# A nanobody against the antibiotic biosynthesis monooxygenase of Spirosomataceae

A phenylalanine on a strand near the target's C-terminus meets a cluster of aliphatic side chains from the starting nanobody's CDR2 loop. The target is an antibiotic biosynthesis monooxygenase from Spirosomataceae, and the site extends from that strand to a loop and neighbouring helices, where CDR3 lies. Every structure and binding effect described here is computed rather than measured.

Target sequence: MITLIATITAKKDAVEAVKAALLNLVKHTIEEPGNIQYVLHQEIENPNIFRFYEQFKDQAAFEYHGQQPYIKAMASNAHLMEKPTVLTFLDLV

Starting nanobody: QVQLVESGGGLVQAGGSLRLSCAASGRTFSIKMMGWFRQAPGKEREFVAAILKSLGIRYYADSVKGRFTISRDNAKNTVYLQMNSLKPEDTAVYYCAANEENGWWWWLLGDADYWGQGTQVTVSS

Backbone model:
Amino acid sequence: MITLIATITAKKDAVEAVKAALLNLVKHTIEEPGNIQYVLHQEIENPNIFRFYEQFKDQAAFEYHGQQPYIKAMASNAHLMEKPTVLTFLDLV
Amino acid sequence: QVQLVESGGGLVQAGGSLRLSCAASGRTFSIKMMGWFRQAPGKEREFVAAILKSLGIRYYADSVKGRFTISRDNAKNTVYLQMNSLKPEDTAVYYCAANEENGWWWWLLGDADYWGQGTQVTVSS
């Protein structure tokens, strides 16, 4: 099982546009056979920062996710981001 | 702080194979993702393949899926690109790239923290 936090940092003037794009990812990702969880959060004190809690069945399911058209289309939103997306992979302790 | 050195390019006939290598040196502990881009004459640099450090998760451009395989040797800080069933359209300068971040969407724009000098791959018909 693959578990991670994805952190997306929007430019301060692009928060609503980024939120809409990320919600579209939720809509499509939850339909993937290998997706277990894909939950979007927005920071309360820094609302330009979004965090996904993500779980996928295995490495192949996560690789499949990253190559979907709606994921590749996120490249067109790079100009709205303050910095690159950060992926933090987690183990259960 | 990180240097990338490619090797393994050359001239090959269509249908042939090549293996590219990229050795990383310097502060390599900060590198979370390595991969390959290519640039053909008169075209923009395009993404080919990438591999994440922590889990070896791999990504490929649609044009190379099933023909190219990216792999890595963590002990040597080296990434390989095995290129099989080569076509004349694969002719390009191949660049190694590395990021201190692992958000691979950013790579689709050709934006990496470190770049190698490039190695020429020429596929003759």

Numbering runs sequentially along each chain and follows no antibody scheme. Each variant is built on, and compared with, the best design so far, called the incumbent.

## CDR2 at the target's strand

The first variant changes binder Leu55, which rests against target Phe89, to Gly. This is predicted to diminish binding greatly, and the starting design stays. No reliable pose emerges, so the cause is uncertain, but glycine removes a hydrophobic side chain and may loosen the loop.

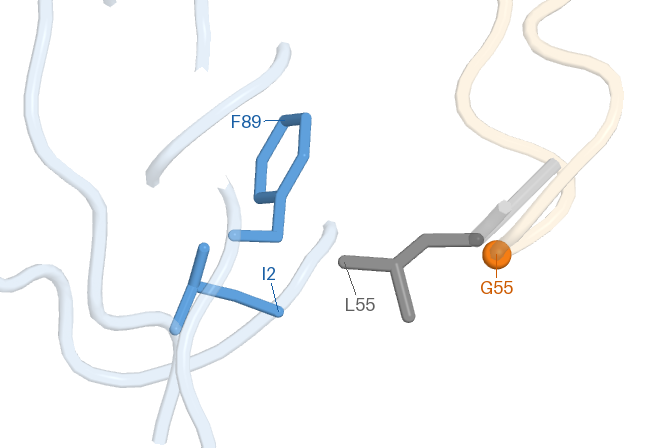
Binder Leu55 to Gly, with the old side chain in gray, the new residue in orange, and target Ile2 and Phe89 in blue. Here and below, any dashes link polar atoms that lie close in one sampled model; a bond that most other predictions lack is treated as absent in the text.

## CDR3 between helix and loop

Binder Trp104, which lies against target Gly66, Ile71 and Lys72, changes to Ser. Predicted binding is about the same, and the change is not kept. Serine only grazes target Thr85 and Leu87, while binder Asn102 trades its hydrogen bond to target Leu87 for a backbone-to-backbone one and reaches target Phe89. These gains may offset the missing ring and the packing lost by binder Tyr59 and Glu101.

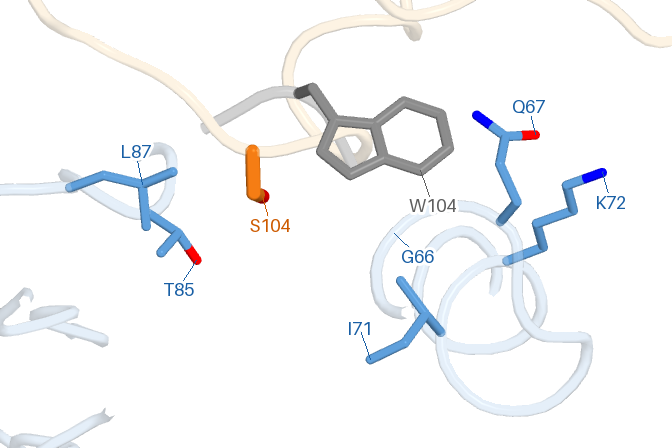
Binder Trp104 to Ser, with target Gly66, Ile71, Lys72, Thr85 and Leu87.

Binder Trp107, which has no stable contact with the target, changes to Glu. The change is predicted to boost binding, and this variant becomes the incumbent. Glutamate sits against target Pro84 and Thr85, hydrogen bonding to the threonine's backbone and side chain. The pose also shifts: binder Asn102 pairs with the backbone of target Leu87, and binder Trp104 reaches target Phe62. Shedding an idle, bulky ring may let CDR3 settle along the strand.

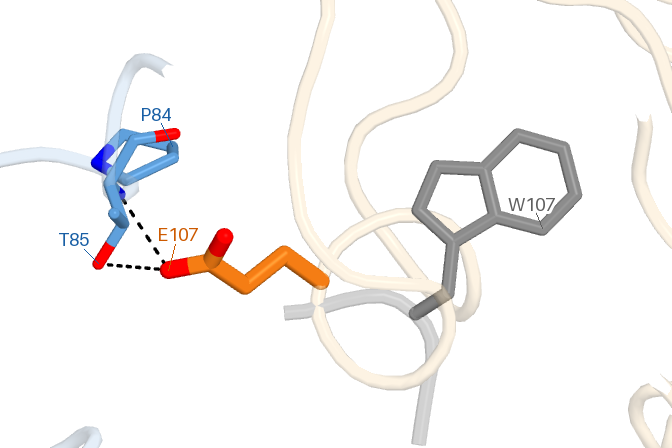
Binder Trp107 to Glu, beside target Pro84 and Thr85.

The next variant changes binder Glu107, with those contacts to target Pro84 and Thr85, to Ser. Binding is predicted to hold level, so Glu107 stays. Serine touches Pro84 but lacks the hydrogen bonds, suggesting that the earlier gain owes more to removing tryptophan than to bonding with Thr85.

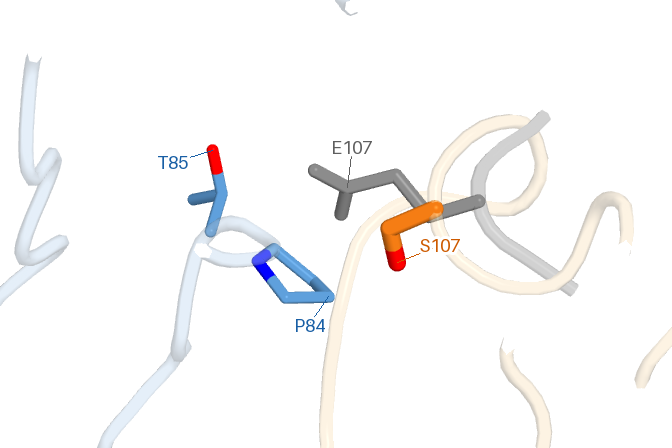
Binder Glu107 to Ser, beside target Pro84 and Thr85.

## CDR2 across strand and helix

Four binder changes come together: Leu52 to Lys, Leu55 to Phe, Gly56 to Tyr and Ile57 to Asp. The leucines touch target Phe89, the glycine's backbone hydrogen bonds to target Gln59, and the isoleucine lies against target Gln59, Phe62 and Phe89. The set is predicted to diminish binding sharply and is dropped. The model cannot place this variant with confidence. Charges against an aromatic patch are a plausible cause, although no single change can be blamed.

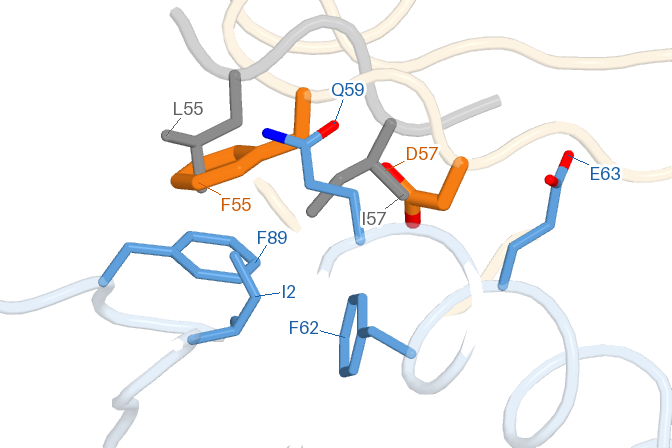
Binder Ile57 to Asp and Leu55 to Phe, with target Ile2, Gln59, Phe62, Glu63 and Phe89.

Binder Leu55 to Gly returns, now alongside Glu107, with the leucine still touching target Phe89. It is predicted to diminish binding, and leucine stays. Glycine merely brushes target Gln59, and binder Arg58 loses its salt bridge to target Glu63. Both glycine variants fit a need for hydrophobic cover or a stiffer loop here.

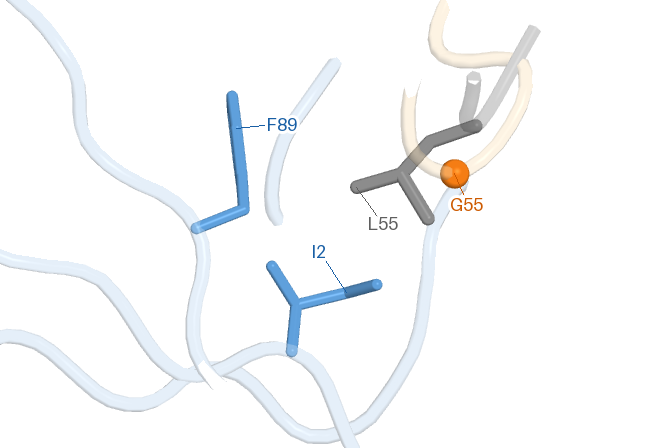
Binder Leu55 to Gly, near target Ile2 and Phe89.

Binder Tyr59, in only glancing contact with target Phe62, Gln67 and Leu87, changes to Arg. Predicted binding diminishes, leaving the incumbent in place. Arginine meets target Gly66, but binder Arg58 loses its salt bridge to target Glu63 and binder Trp106 leaves target Ile71. The tyrosine may help position its neighbours.

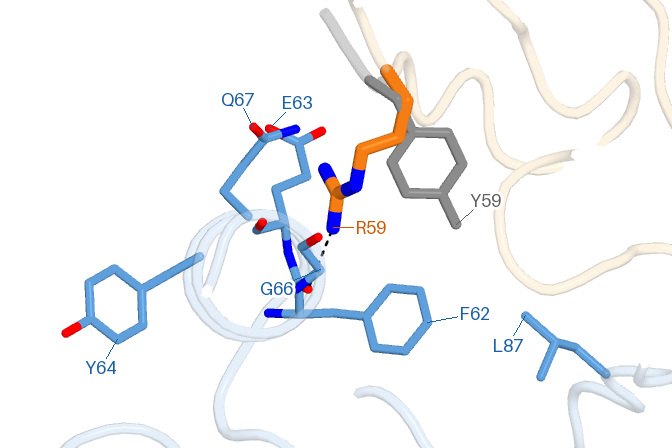
Binder Tyr59 to Arg, with target Phe62, Glu63, Gly66, Gln67 and Leu87.

Binder Arg58 holds target Glu63 through a backbone hydrogen bond and a salt bridge. Changing Arg58 to Tyr is predicted to diminish binding, so arginine remains. Tyrosine's backbone bonds to target Gln59 instead, and binder Gly56 and Ile57 lose their contacts with that glutamine. Binder Lys65 picks up a salt bridge to target Glu63, which apparently does not make up for the rearranged CDR2.

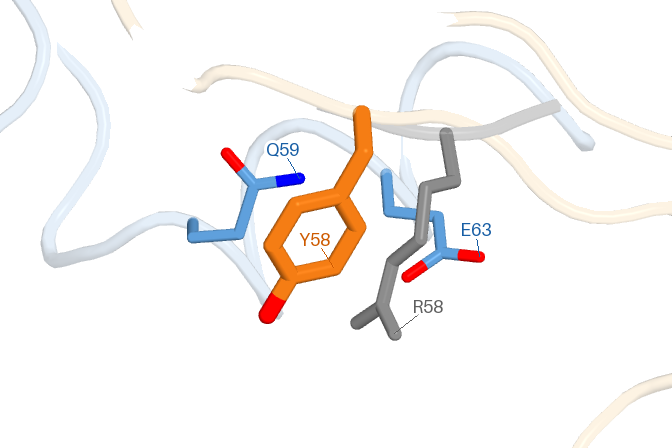
Binder Arg58 to Tyr, with target Gln59 and Glu63.

Another variant combines binder Ser30 to Ile, Leu52 to Met, Ser54 to Val and Asp111 to Ala. Neither serine has a steady target contact, the leucine touches target Phe89, and the aspartate skims target Pro84. Together the changes are predicted to boost binding, and all four are carried forward. Binder Met52 and Val54 now cover target Phe89 as binder Leu55 leaves it. Ala111 rests on target Pro84, while Ile30, in CDR1, makes no lasting contact. A better nonpolar fit is a likely reason, but the credit cannot be divided.

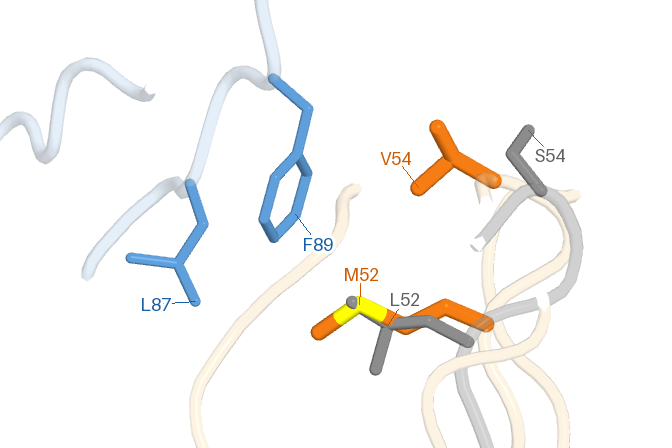
Binder Leu52 to Met and Ser54 to Val, with target Leu87 and Phe89.

Binder Ile57, set against target Gln59, Phe62 and Phe89, changes to Glu. Binding is predicted to diminish, and isoleucine is retained. Glutamate leaves both aromatic rings and sits close to the like charge of target Glu63, which loses its hydrogen bond to the backbone of binder Arg58. Repulsion and lost hydrophobic contact probably both contribute.

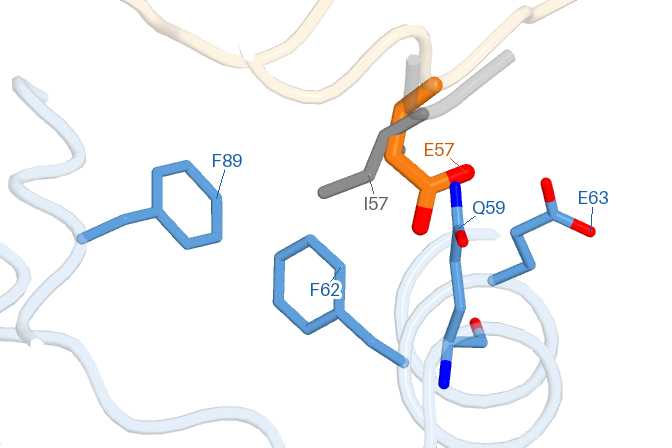
Binder Ile57 to Glu, among target Gln59, Phe62, Glu63 and Phe89.

## The helical face

In CDR3, binder Trp106 touches target Met74 and Ala75. Trp106 to Phe is predicted to boost binding and joins the incumbent. Phenylalanine keeps those contacts and adds target Ile71, so the smaller ring seems to fit this nonpolar stretch of helix more closely.

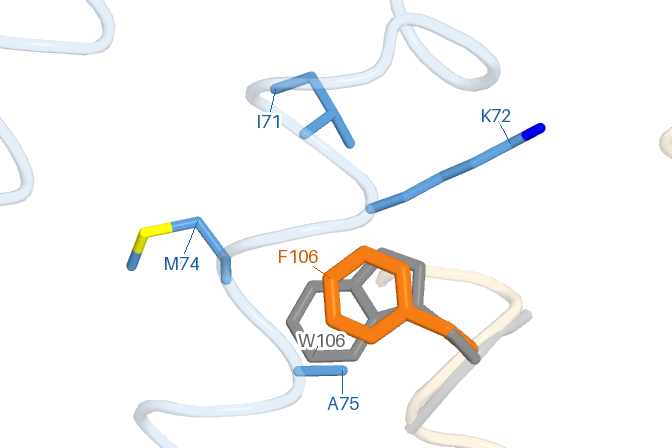
Binder Trp106 to Phe, with target Ile71, Lys72, Met74 and Ala75.

Binder Arg58, which by now holds target Glu63 only through its backbone, changes to Asn. Predicted binding is essentially unchanged, and arginine stays. Asparagine preserves the backbone hydrogen bond to Glu63 that tyrosine gives up, suggesting that this bond matters more than a positive charge.

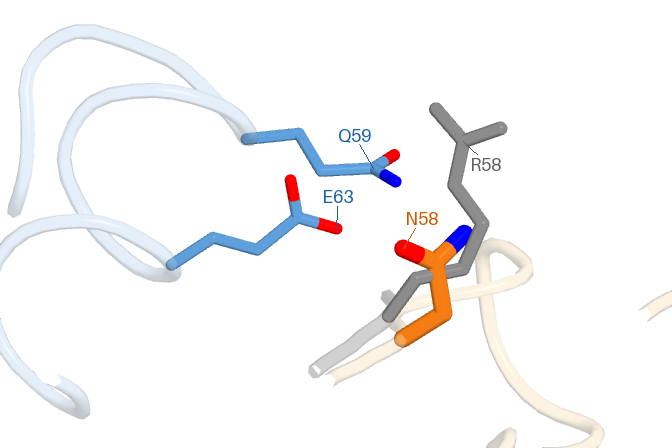
Binder Arg58 to Asn, with target Gln59 and Glu63.

Binder Tyr59 now lies against target Glu63, Gly66 and Gln67, and again changes to Arg. The variant is predicted to diminish binding and is set aside. Arginine hydrogen bonds to the backbone of target Gly66, while binder Trp105 loses its own bond there and its contact with target Lys72. Binder Lys65 also loses a hydrogen bond to target Gln67. The new bond appears to cost more than it returns.

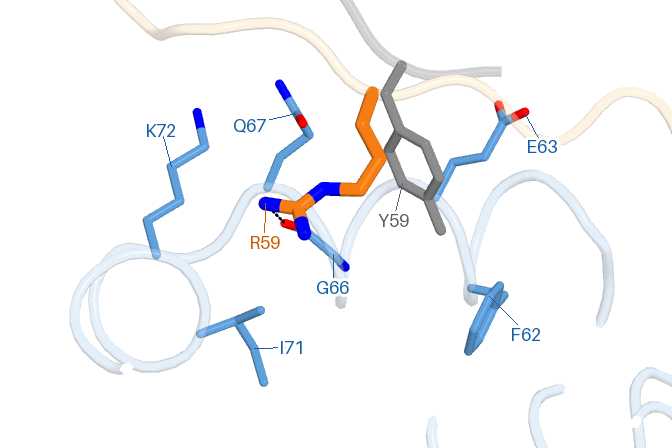
Binder Tyr59 to Arg, with target Glu63, Gly66, Gln67 and Lys72.

## CDR3 along the strand edge and nearby helices

Binder Glu107, which touches target Pro84 and hydrogen bonds to target Thr85, changes to Asn. This is predicted to diminish binding, so glutamate stays. Asparagine keeps Pro84 and the bond to the threonine's backbone but loses the one to its side chain, and binder Ala111 comes away from Pro84. Since serine is tolerated earlier without either bond, the missing bond alone is a poor explanation. The lost Ala111 contact may matter.

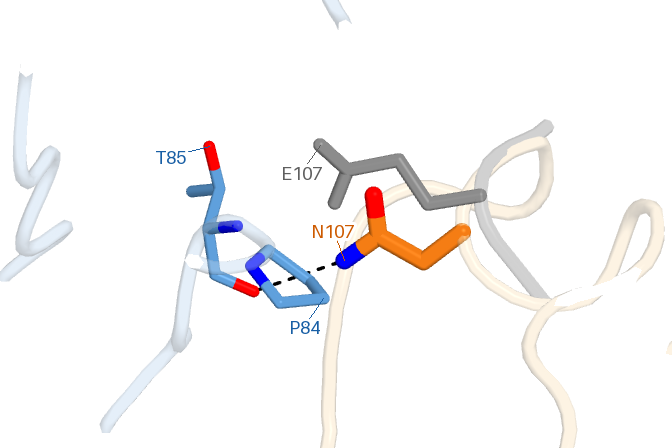
Binder Glu107 to Asn, beside target Pro84 and Thr85.

Binder Trp104, now resting on target Thr85 and Leu87, changes to Tyr. Modelled binding diminishes, and the incumbent stands. Tyrosine keeps those contacts and adds target Gly66 and Ile71, but binder Trp105 loses its hydrogen bond to the Gly66 backbone. Serine is neutral here in the starting design, so a disturbed neighbour is a likelier cause than reduced size.

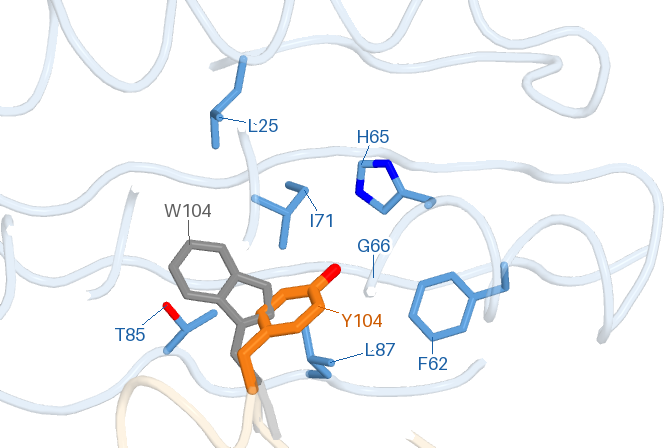
Binder Trp104 to Tyr, with target Leu25, Phe62, Gly66, Ile71, Thr85 and Leu87.

Binder Trp105 bonds to the backbone of target Gly66 and leans on target Lys72. Changing Trp105 to Tyr leaves predicted binding much as it is, and tryptophan is kept. Tyrosine retains the hydrogen bond and rests against Gly66, although binder Glu101 loses touch with target Val86. Either aromatic hydrogen-bond donor seems to serve.

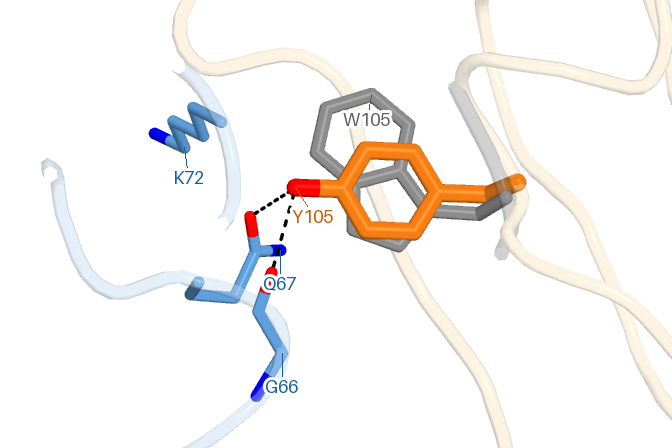
Binder Trp105 to Tyr, with target Gly66, Gln67 and Lys72.

Binder Gly103, which scarcely reaches target Thr85 and Leu87, changes to Thr. A boost in binding is predicted, and the variant takes over as incumbent. The new threonine hydrogen bonds to the backbone of target Thr85. It may also restrain a flexible point in CDR3.

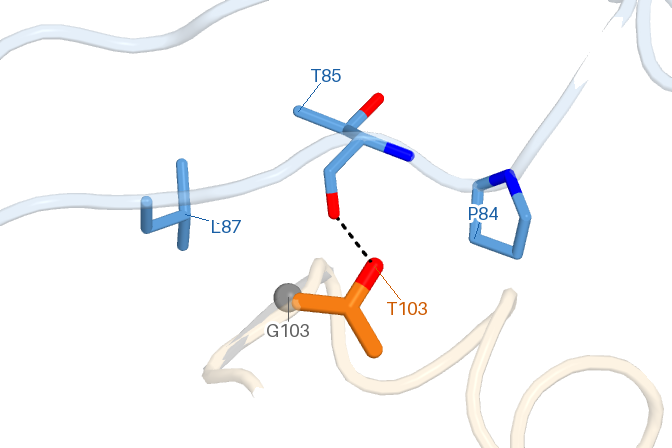
Binder Gly103 to Thr, with target Pro84, Thr85 and Leu87.

## Where CDR2 and CDR3 meet

With Thr103 in place, binder Tyr59 touches target Glu63 and Gly66 and changes to Arg once more. The change is predicted to diminish binding greatly and is not adopted. Arginine again bonds to the backbone of target Gly66 as binder Trp105 loses that bond. Binder Lys65 parts from target Gln67, and binder Phe106 from target Ile71. Gains elsewhere, including a salt bridge from binder Arg58 to target Glu63, do not appear to compensate. In each background, arginine seems to unsettle contacts in CDR3 as well as near its own loop.

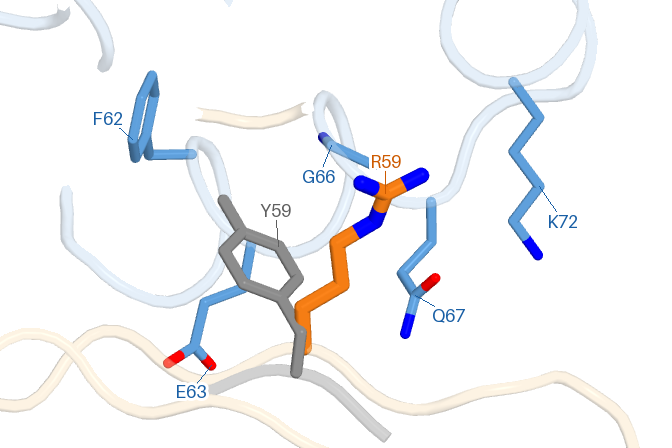
Binder Tyr59 to Arg, with target Phe62, Glu63, Gly66, Gln67 and Lys72.

## The whole interface

The best design overall is the Thr103 variant, which is predicted to bind far better than the start. It carries Ser30 to Ile, Leu52 to Met, Ser54 to Val, Gly103 to Thr, Trp106 to Phe, Trp107 to Glu and Asp111 to Ala, and its interface is modelled with confidence.

Final nanobody: QVQLVESGGGLVQAGGSLRLSCAASGRTFIIKMMGWFRQAPGKEREFVAAIMKVLGIRYYADSVKGRFTISRDNAKNTVYLQMNSLKPEDTAVYYCAANEENTWWFELLGAADYWGQGTQVTVSS

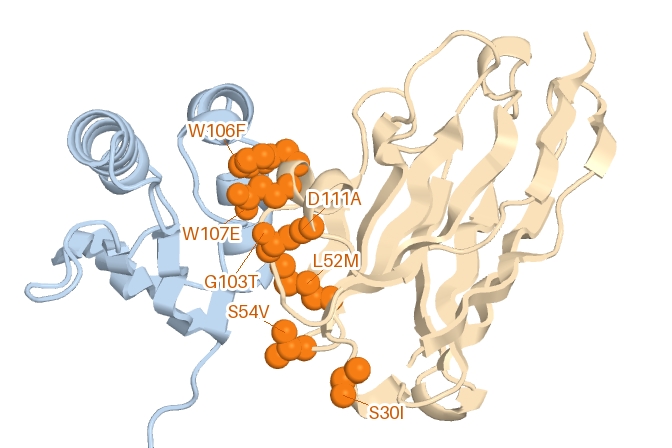
The final complex, with the target in pale blue, the binder in pale orange, and side chains that differ from the start as orange spheres.

Around target Phe89 and Phe62, the predictions favor a hydrophobic CDR2. Binder Ile57 spans both rings, and Met52 and Val54, tested only within a group, cover Phe89. Binder position 58 accepts Arg or Asn, both of which keep the backbone bond to target Glu63. Along the helices, the predictions favor binder Tyr59, an aromatic donor at 105 for the backbone of target Gly66, and Phe at 106 against target Ile71, Met74 and Ala75.

At the target's loop and strand edge, they favor compact or flexible polar residues. Binder Asn102 pairs with the backbone of target Leu87, and binder Thr103 and Glu107 bond to target Thr85, although Ser does about as well at 107 in an earlier background. Beside them, binder Trp104 reaches target Leu25, Met74 and Leu87.

On the binder, the predictions argue against Gly at 55, an acid at 57, Tyr at 58 or 104, Arg at 59, and Trp or Asn at 107. Several of these make new contacts while their neighbours lose established ones, so each change is best judged across the whole interface.